Designing a minibinder against a Halobacteriales antitoxin

A protein surface crowded with charges poses a difficult chemical problem. Its side chains are already well served by water, so a binder must replace the interactions it displaces, keep like charges apart and find what nonpolar surface it can to bury. The target here, the antitoxin component of a Halobacteriales toxin-antitoxin system, presented such a site, with arginines and acidic residues intermixed across its helices.

The target sequence was: MTDERYAAEELSEARRALADAEQPVEVGGSSGGIVNRLYYASFHAAQAALYVQGVDPGSHGAVRNRFGEEIVLDGDATREEGRLLTTLADLRRRADYGYDRIDADVTVLATRTENLVERMTTFVERTAEDADDE

The starting design, a 71-residue minibinder, was: QRRKNLSEPELTELLPEGLEYFFENQAIMRRSRARAAAASGSPAAAADDDDEDEEEALSRFLSAFERKFIN

Here is the predicted structure of the unmutated complex.
């Protein structure tokens, strides 16, 4: 399977996680569940970008650090987007380990995560097109 | 090479911004580990196996910066 196909699969998973994070506002769904889905959306988007750069990290921590090294430093994602990935990792851990109220505005986080997935989709498509032309 | 060798003034700006980014993210994860340990009462929760060693991560980050901006 080529790096482009691995990246496409990761982007498909990112969009599925985004869709799962959608919930009726009036239902009052768990903020922990929402941040869990947003984390995986951002994680899969970062993984897709790393795959087209030939990077295959072995852990969640490596994904975060390699994303900074390979994508953020090059300007293909913003420093705020790298921080988003790290913030979501923290929020997911807080939801997993016990009762901590998630103070973050999940609507804002969802918008930022959607933007990150879109930026990585464009990056992957552009990177795949450049490889085909060469 | 992705980038040409940078002038000294450009390096003076880009490296501090990159280091600020790196340490900001590491501080988030350090606080995250401390919060998890306090909530669980367990040092094992504070030692998240997912996290990379900070010294190794910093060294690799600096090597990546050199590769992208100094060669």
């Amino acid at each position: 399977m080529t790096d482009e196909r691995y990246a496409a699969e990761e982007l498909s998973e990112a969009r599925r996680a985004l869709a799962d994070a959608e919930q009726p506002v009036e239902v009052g769904g768990s903020s922990g569940g929402i941040v869990n889905r947003l984390y995986y959306a951002s994680f899969h988007a970062a993984q897709a970008a790393l795959y087209v750069q030939g990077v295959d990290p072995g852990s969640h921590g490596a994904v975060r650090n390699r994303f900074g090294e390979e994508i953020v430093l090059d300007g293909d994602a913003t420093r705020e987007e790298g921080r988003l990935l790290t913030t979501l990792a923290d929020l997911r851990r807080r939801a997993d380990y016990g009762y901590d109220r998630i103070d973050a505005d999940v609507t804002v986080l969802a918008t930022r995560t959607e933007n990150l997935v879109e930026r990585m989709t464009t990056f992957v498509e552009r990177t795949a097109e450049d490889a085909d032309d060469e | 090479q992705r980038r040409k060798n940078l002038s000294e003034p450009e390096l003076t700006e880009l490296l501090p911004e990159g280091l600020e980014y790196f340490f900001e993210n590491q501080a988030i994860m350090r606080r995250s580990r401390a919060r998890a340990a306090a909530a669980s009462g367990s040092p094992a929760a504070a030692a998240d196996d997912d996290d990379e060693d900070e010294e190794e991560a910093l060294s690799r980050f600096l090597s990546a910066f050199e590769r992208k901006f100094i060669n």

All structures and binding outcomes described here were predictions, with no experimental measurements behind them. Each step altered the current lead, meaning the best design up to that point, and substitutions were always in the binder.

The first step was S32A+A64K. S32, in binder helix 1, hydrogen-bonded to target D90 and R93, while A64, in helix 3, rested against target E69. Once both substitutions were in the sequence, predicted affinity was far lower. No reliable bound arrangement emerged, so neither could be singled out, although alanine lacks the hydroxyl that serine offers for hydrogen bonding.

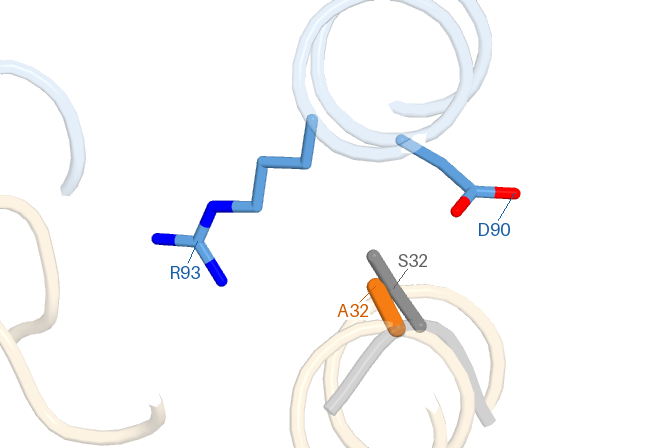
S32A is shown beside target D90 and R93, with the old side chain gray, the new one orange and target residues blue. These views use one predicted model apiece and draw its polar contacts as dashes; the discussion ignores those that don't recur across predictions.

Next came A36S+R60Q. A36, in helix 1, touched target R93 and Y97, and R60, in helix 3, formed a salt bridge with target E69 while lying against the like-charged R66. For this variant, the computed strength of binding shrank. Serine kept only the Y97 contact and glutamine merely grazed R66 and E69, suggesting that relief from repulsion did not repay the lost interactions.

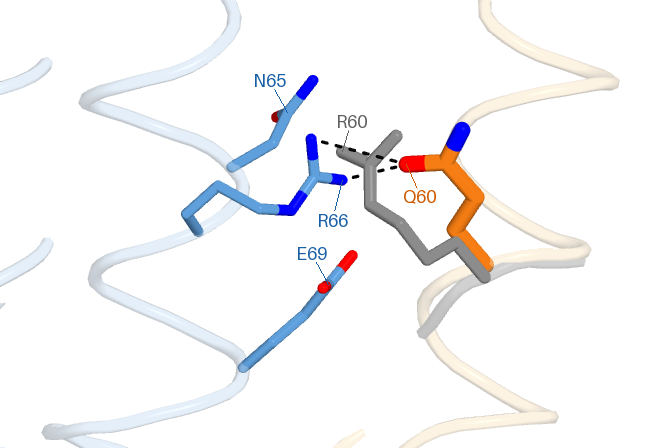
R60Q is shown with target N65, R66 and E69.

E17D+A64D shortened a helix 1 glutamate paired with target R79 and replaced the alanine against target E69. The pair underperformed the current lead by a wide predicted margin. Binder D17 kept its salt bridge, but D64 sat near target E69 and E70, and binder R67 lost its bridge to E70. Repulsion among the acids was a plausible cause.

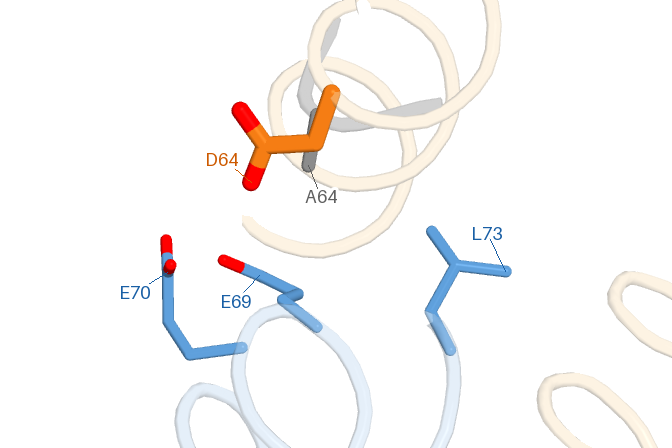
A64D is shown with target E69, E70 and L73.

F65V+K68N changed two helix 3 residues that touched target L73, the lysine also bridging to target E70 and D74. With these substitutions, the modelled binder held the target less firmly. Valine still reached L73, whereas asparagine offered only a hydrogen bond to D74, so the loss of charge pairing may have mattered.

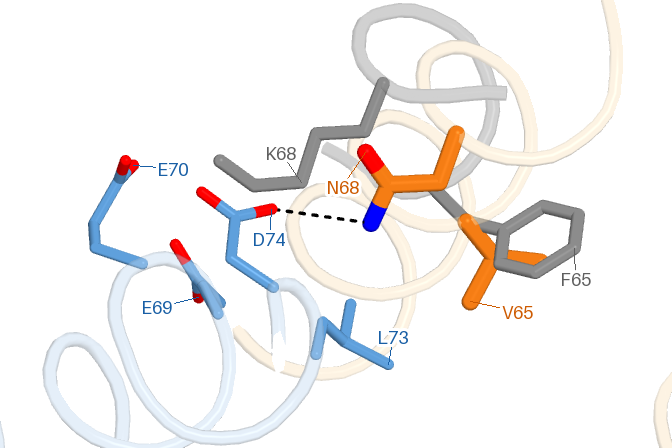
K68N and F65V are shown with target E69, E70, L73 and D74.

In E52K+F61M, the original loop glutamate lay against target G61 and A62 and hydrogen-bonded to N65, while the helix 3 phenylalanine covered target E69 and L73. The variant was expected to bind much more weakly than the current lead. It could not be placed on the target with confidence, leaving charge reversal and ring removal both suspect.

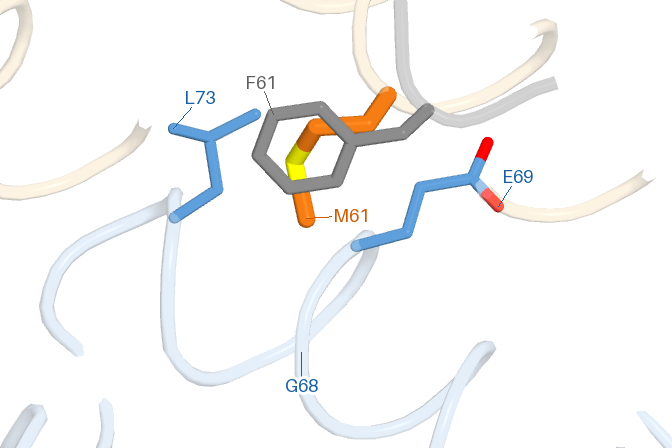
F61M is shown with target G68, E69 and L73.

M29F+E52N made that same glutamate a neutral amide and enlarged a helix 1 methionine lying against target R64 and T86. Computed binding came out far weaker than for the current lead. There was no dependable complex to inspect, though a rigid ring might fit poorly where a flexible chain had lain.

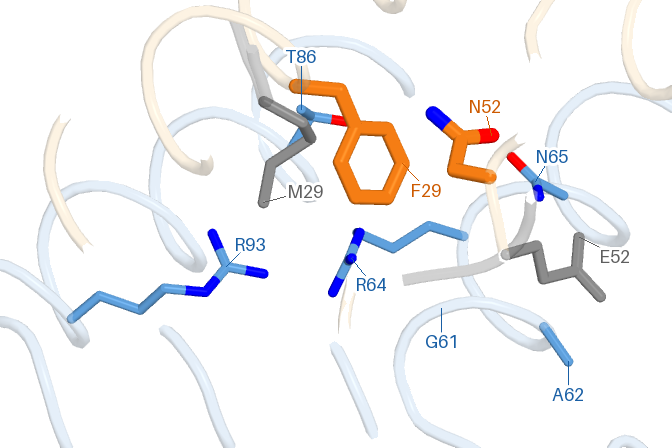
M29F and E52N are shown with target G61, A62, R64, N65, T86 and R93.

Y21D+E24P altered helix 1, where Y21 nestled among target G68, V72, R79 and G82, and E24 paired with target R83. Once these were in place, predicted affinity fell steeply, and the bound geometry became uncertain. Aspartate probably could not fill the space that the glycines left for a ring, and proline may have disrupted the helix.

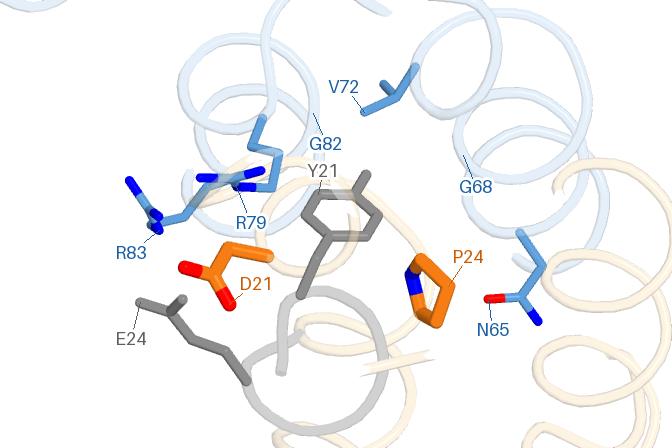
Y21D and E24P are overlaid on the earlier design's pose, near target G68, V72, R79, G82 and R83.

E24M+F65R replaced the acidic partner of target R83 and the ring against target L73. For this variant, modelled binding strength dropped sharply. No trustworthy contacts could be read, but removing a salt bridge and setting a charge beside leucine could each have been costly.

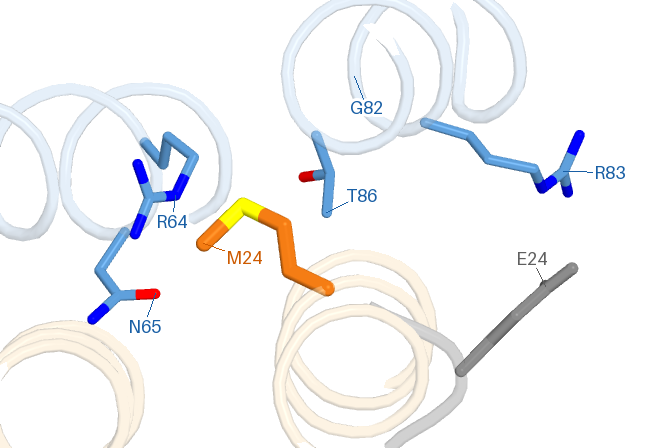
E24M is overlaid on the earlier design's pose, near target R64, N65, G82, R83 and T86.

I28Y+S32Y changed neighboring turns of helix 1, where I28 touched target T86 and D90, and S32 bonded to D90 and R93. Set against the current lead, it fared far worse in the prediction. The binder found no convincing placement, perhaps because two bulky rings crowded a closely fitted helix.

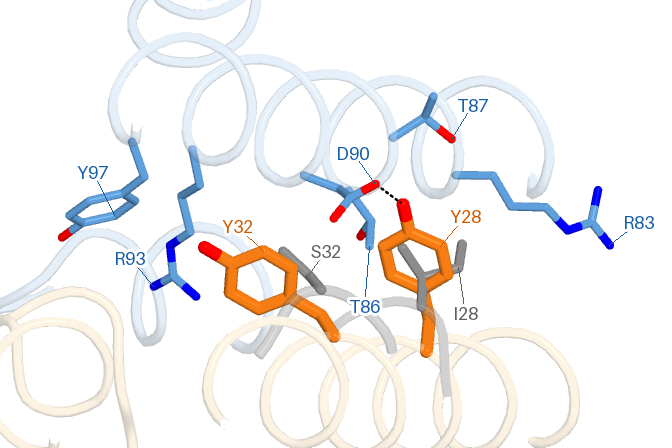
I28Y and S32Y are shown with target residues including T86, D90 and R93.

R60W, made alone, replaced the arginine that lay against target R66 and bridged to E69. With it, the binder was predicted to hold the target less firmly. Tryptophan retained contact with R66 but not E69, which implied that the interaction with E69 was worth having even beside a like charge.

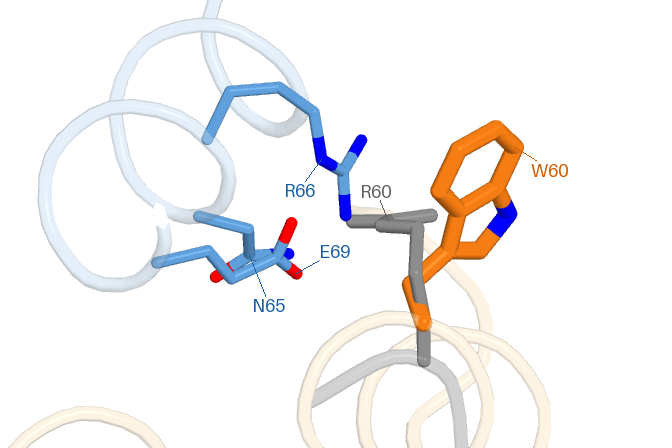
R60W is shown with target N65, R66 and E69.

E17K+N25Q reversed the charge facing target R79 and lengthened a helix 1 amide hydrogen-bonded to target T86. Expected binding was about on par with the current lead, which stayed in place. Binder K17 now faced R79 with a like charge, while Q25 kept the T86 bond, touched target R83 and bonded to the backbone of G82. A gain may have offset a loss, or both effects may have been small.

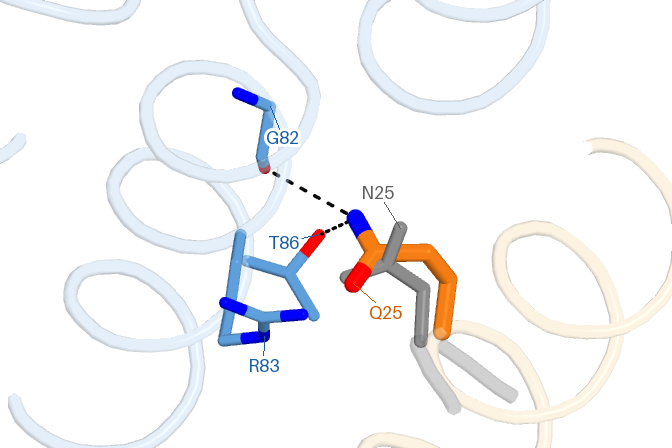
N25Q is shown with target G82, R83 and T86.

R33H+R60Q exchanged a helix 1 arginine that only brushed target R93, along with the arginine paired with target E69. Predicted binding came out much weaker. Binder H33 and Q60 made only glancing contacts, and E24 no longer lay snugly against target R83. The missing E69 bridge fitted the earlier results at position 60, but did not by itself explain the larger drop.

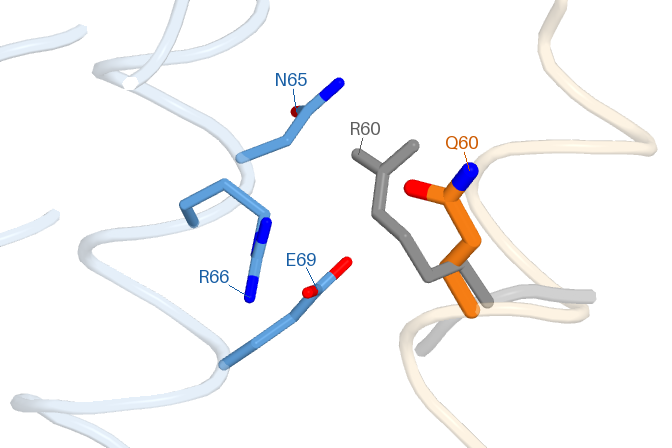
R60Q is shown beside target N65, R66 and E69.

In S40T+D50N, the helix 1 serine had no lasting target contact, while the loop aspartate touched target H60 and shared a backbone hydrogen bond with G61. Once both were substituted, predicted affinity was higher, and the variant became the current lead. T40 still had no steady partner, but N50 lay against target S59 and made a backbone hydrogen bond to it. Binder D49 gained a salt bridge to target R93, and A36 shifted from target Y97 to Y99. The acidic loop may have settled into a better register, though neither substitution was tested alone.

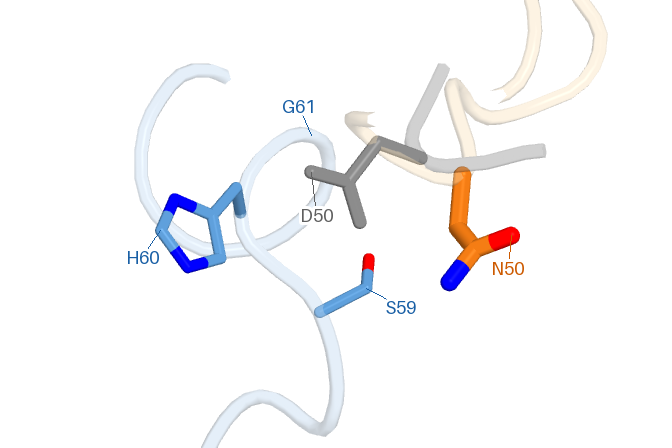
D50N is shown with target S59, H60 and G61.

On this new background, E17D+N25F changed the partners of target R79 and T86. For this variant, computed binding strength shrank greatly. Binder D17 kept the bridge but lost close packing, and F25 spread over target G82, R83 and T86 without a hydrogen bond. Covering polar groups with a ring may have hurt, but E17D had now appeared in two large losses and could not be cleared.

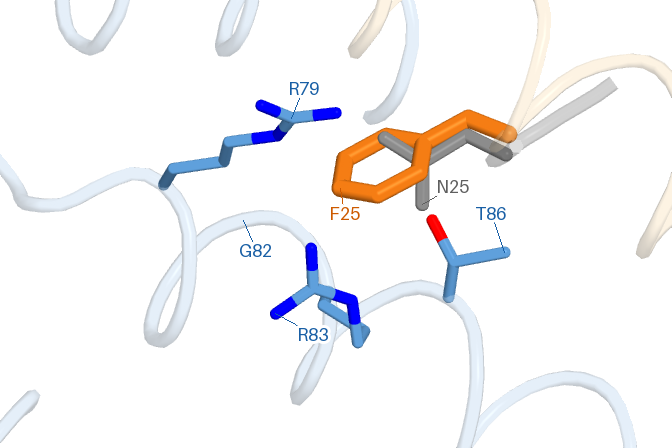
N25F is shown with target R79, G82, R83 and T86.

R33Y+D49K replaced the arginine skimming target R93 and a loop aspartate that bridged to target R64, R92 and R93, touched H60 and bonded to the G61 backbone. The pair was predicted to underperform the current lead. Binder Y33 settled against R93, but K49 made no persistent contact, probably because a cluster of arginines suits an acid better than a lysine.

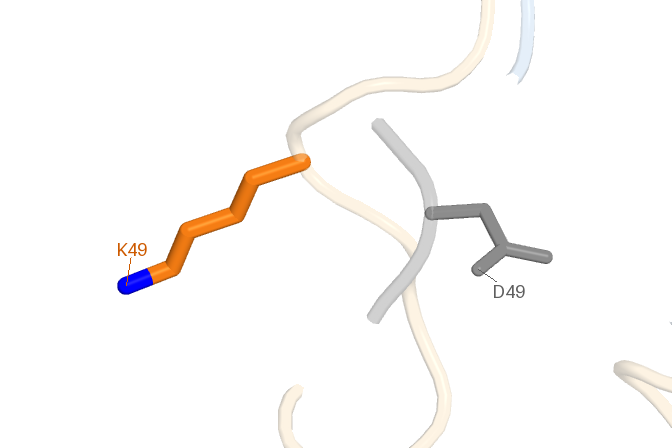
D49K is shown with the old binder laid onto the new pose and no target residue near enough to draw.

R33Q+D51F changed that marginal arginine again, together with a loop aspartate paired with target R64. With these substitutions, the modelled binder held on less firmly. Q33 remained marginal, F51 found no stable partner, and binder N50 lost its bond to target S59. The ring apparently supplied nothing to replace the salt bridge.

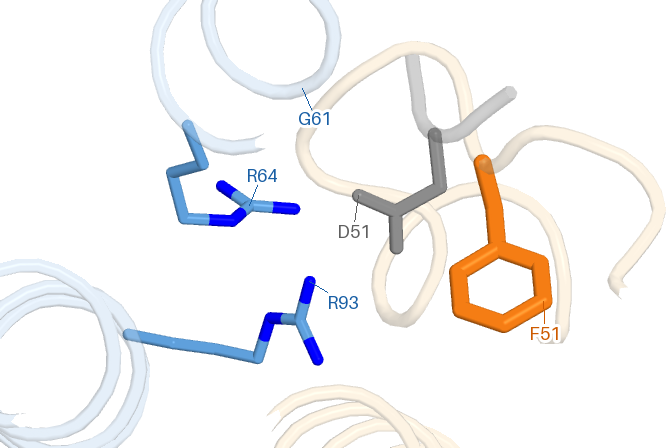
D51F is shown with target G61, R64 and R93.

A39V+D48I involved a helix 1 alanine against target Y99 and a helix 2 aspartate that, in the current lead, bridged to target R92 and hydrogen-bonded to Y97. The variant was expected to bind more strongly and was carried forward. Valine kept the Y99 contact, while isoleucine lay against target R92, R93 and Y97. Arginine stems and tyrosine rings offer nonpolar surface, and burying it may have outweighed the lost polar bonds, though either substitution could have contributed.

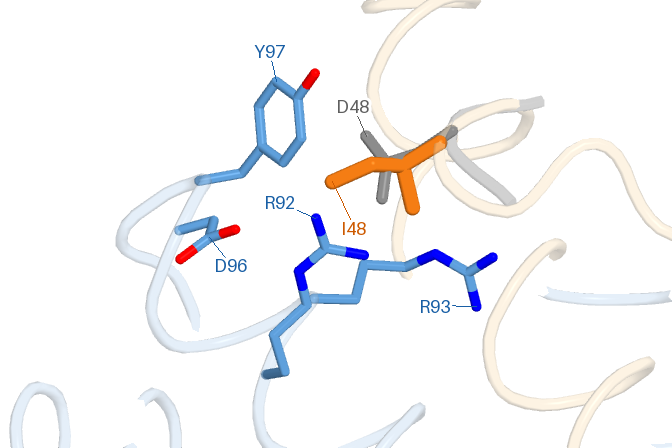
D48I is shown with target R92, R93, D96 and Y97.

A45E replaced a helix 2 alanine that touched target Y97 and hydrogen-bonded through its backbone to R93. Computed binding came out far weaker than for the current lead. The backbone bond switched to Y97, binder A36 and T40 moved from target Y99 to Y97, and I48 lost target R92. The larger, charged side chain seemingly displaced the surrounding packing.

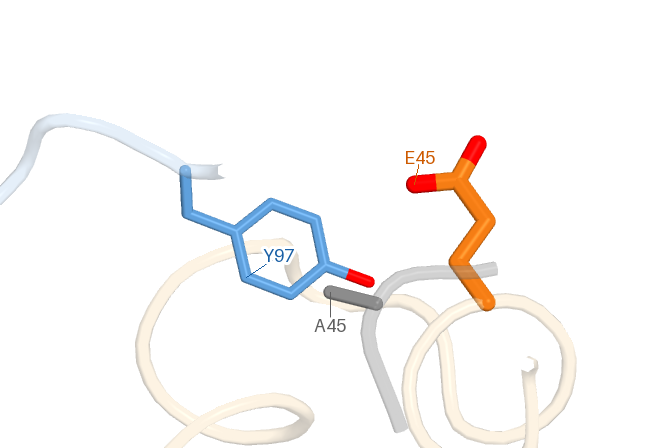
A45E is shown with target Y97.

P16E replaced a helix 1 proline that had no sustained contact with the target. Once it was in the sequence, predicted affinity was higher, and the substitution was kept. The glutamate had no steady partner either, so contacts did not explain the gain. Removing proline may have steadied the helix.

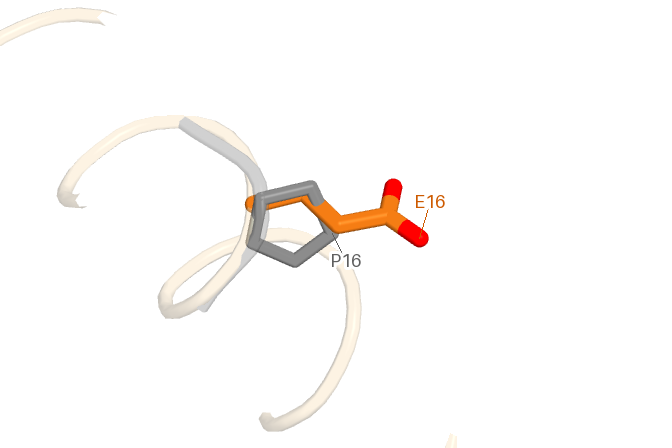
P16E is shown with no target residue close enough to draw.

The best design carried P16E+A39V+S40T+D48I+D50N. It had a confidently modelled interface and was predicted to bind far better than the start.

Its sequence was: QRRKNLSEPELTELLEEGLEYFFENQAIMRRSRARAAAVTGSPAAAAIDNDEDEEEALSRFLSAFERKFIN

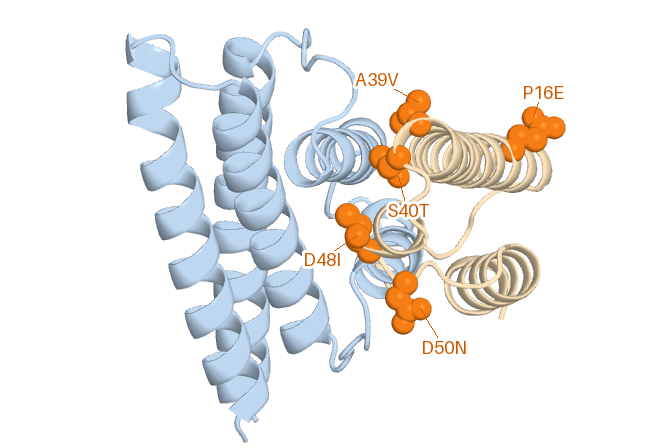
The whole final complex is shown with the target pale blue, the binder pale orange and side chains that differ from the start as orange spheres.

Taken together, the predictions favored a binder that matched charge locally. In the loop, that meant acidic D49 facing target R64, R92 and R93, D51 facing R64, and E52 bonding to target N65. In helix 3, it meant basic R60, R67 and K68 facing target E69, E70 and D74, with F61 and F65 covering target L73. Along helix 1, the favored design kept aromatic Y21 by the target's glycines, acidic E24 at target R83, an amide at position 25, flexible M29 against target T86 and small, polar S32 at target D90 and R93.

The predictions also favored branched nonpolar residues at binder positions 39 and 48 against the target's tyrosines, alanine at 45, T40 together with neutral N50, and glutamate over proline at 16. They disfavored glutamate at 45 and removal of arginine at 60. Less certainly, because the evidence came from paired substitutions, they argued against either charge at 64, lysine in the acidic loop, proline at 24 and new aromatic rings at 25, 28, 29 or 32.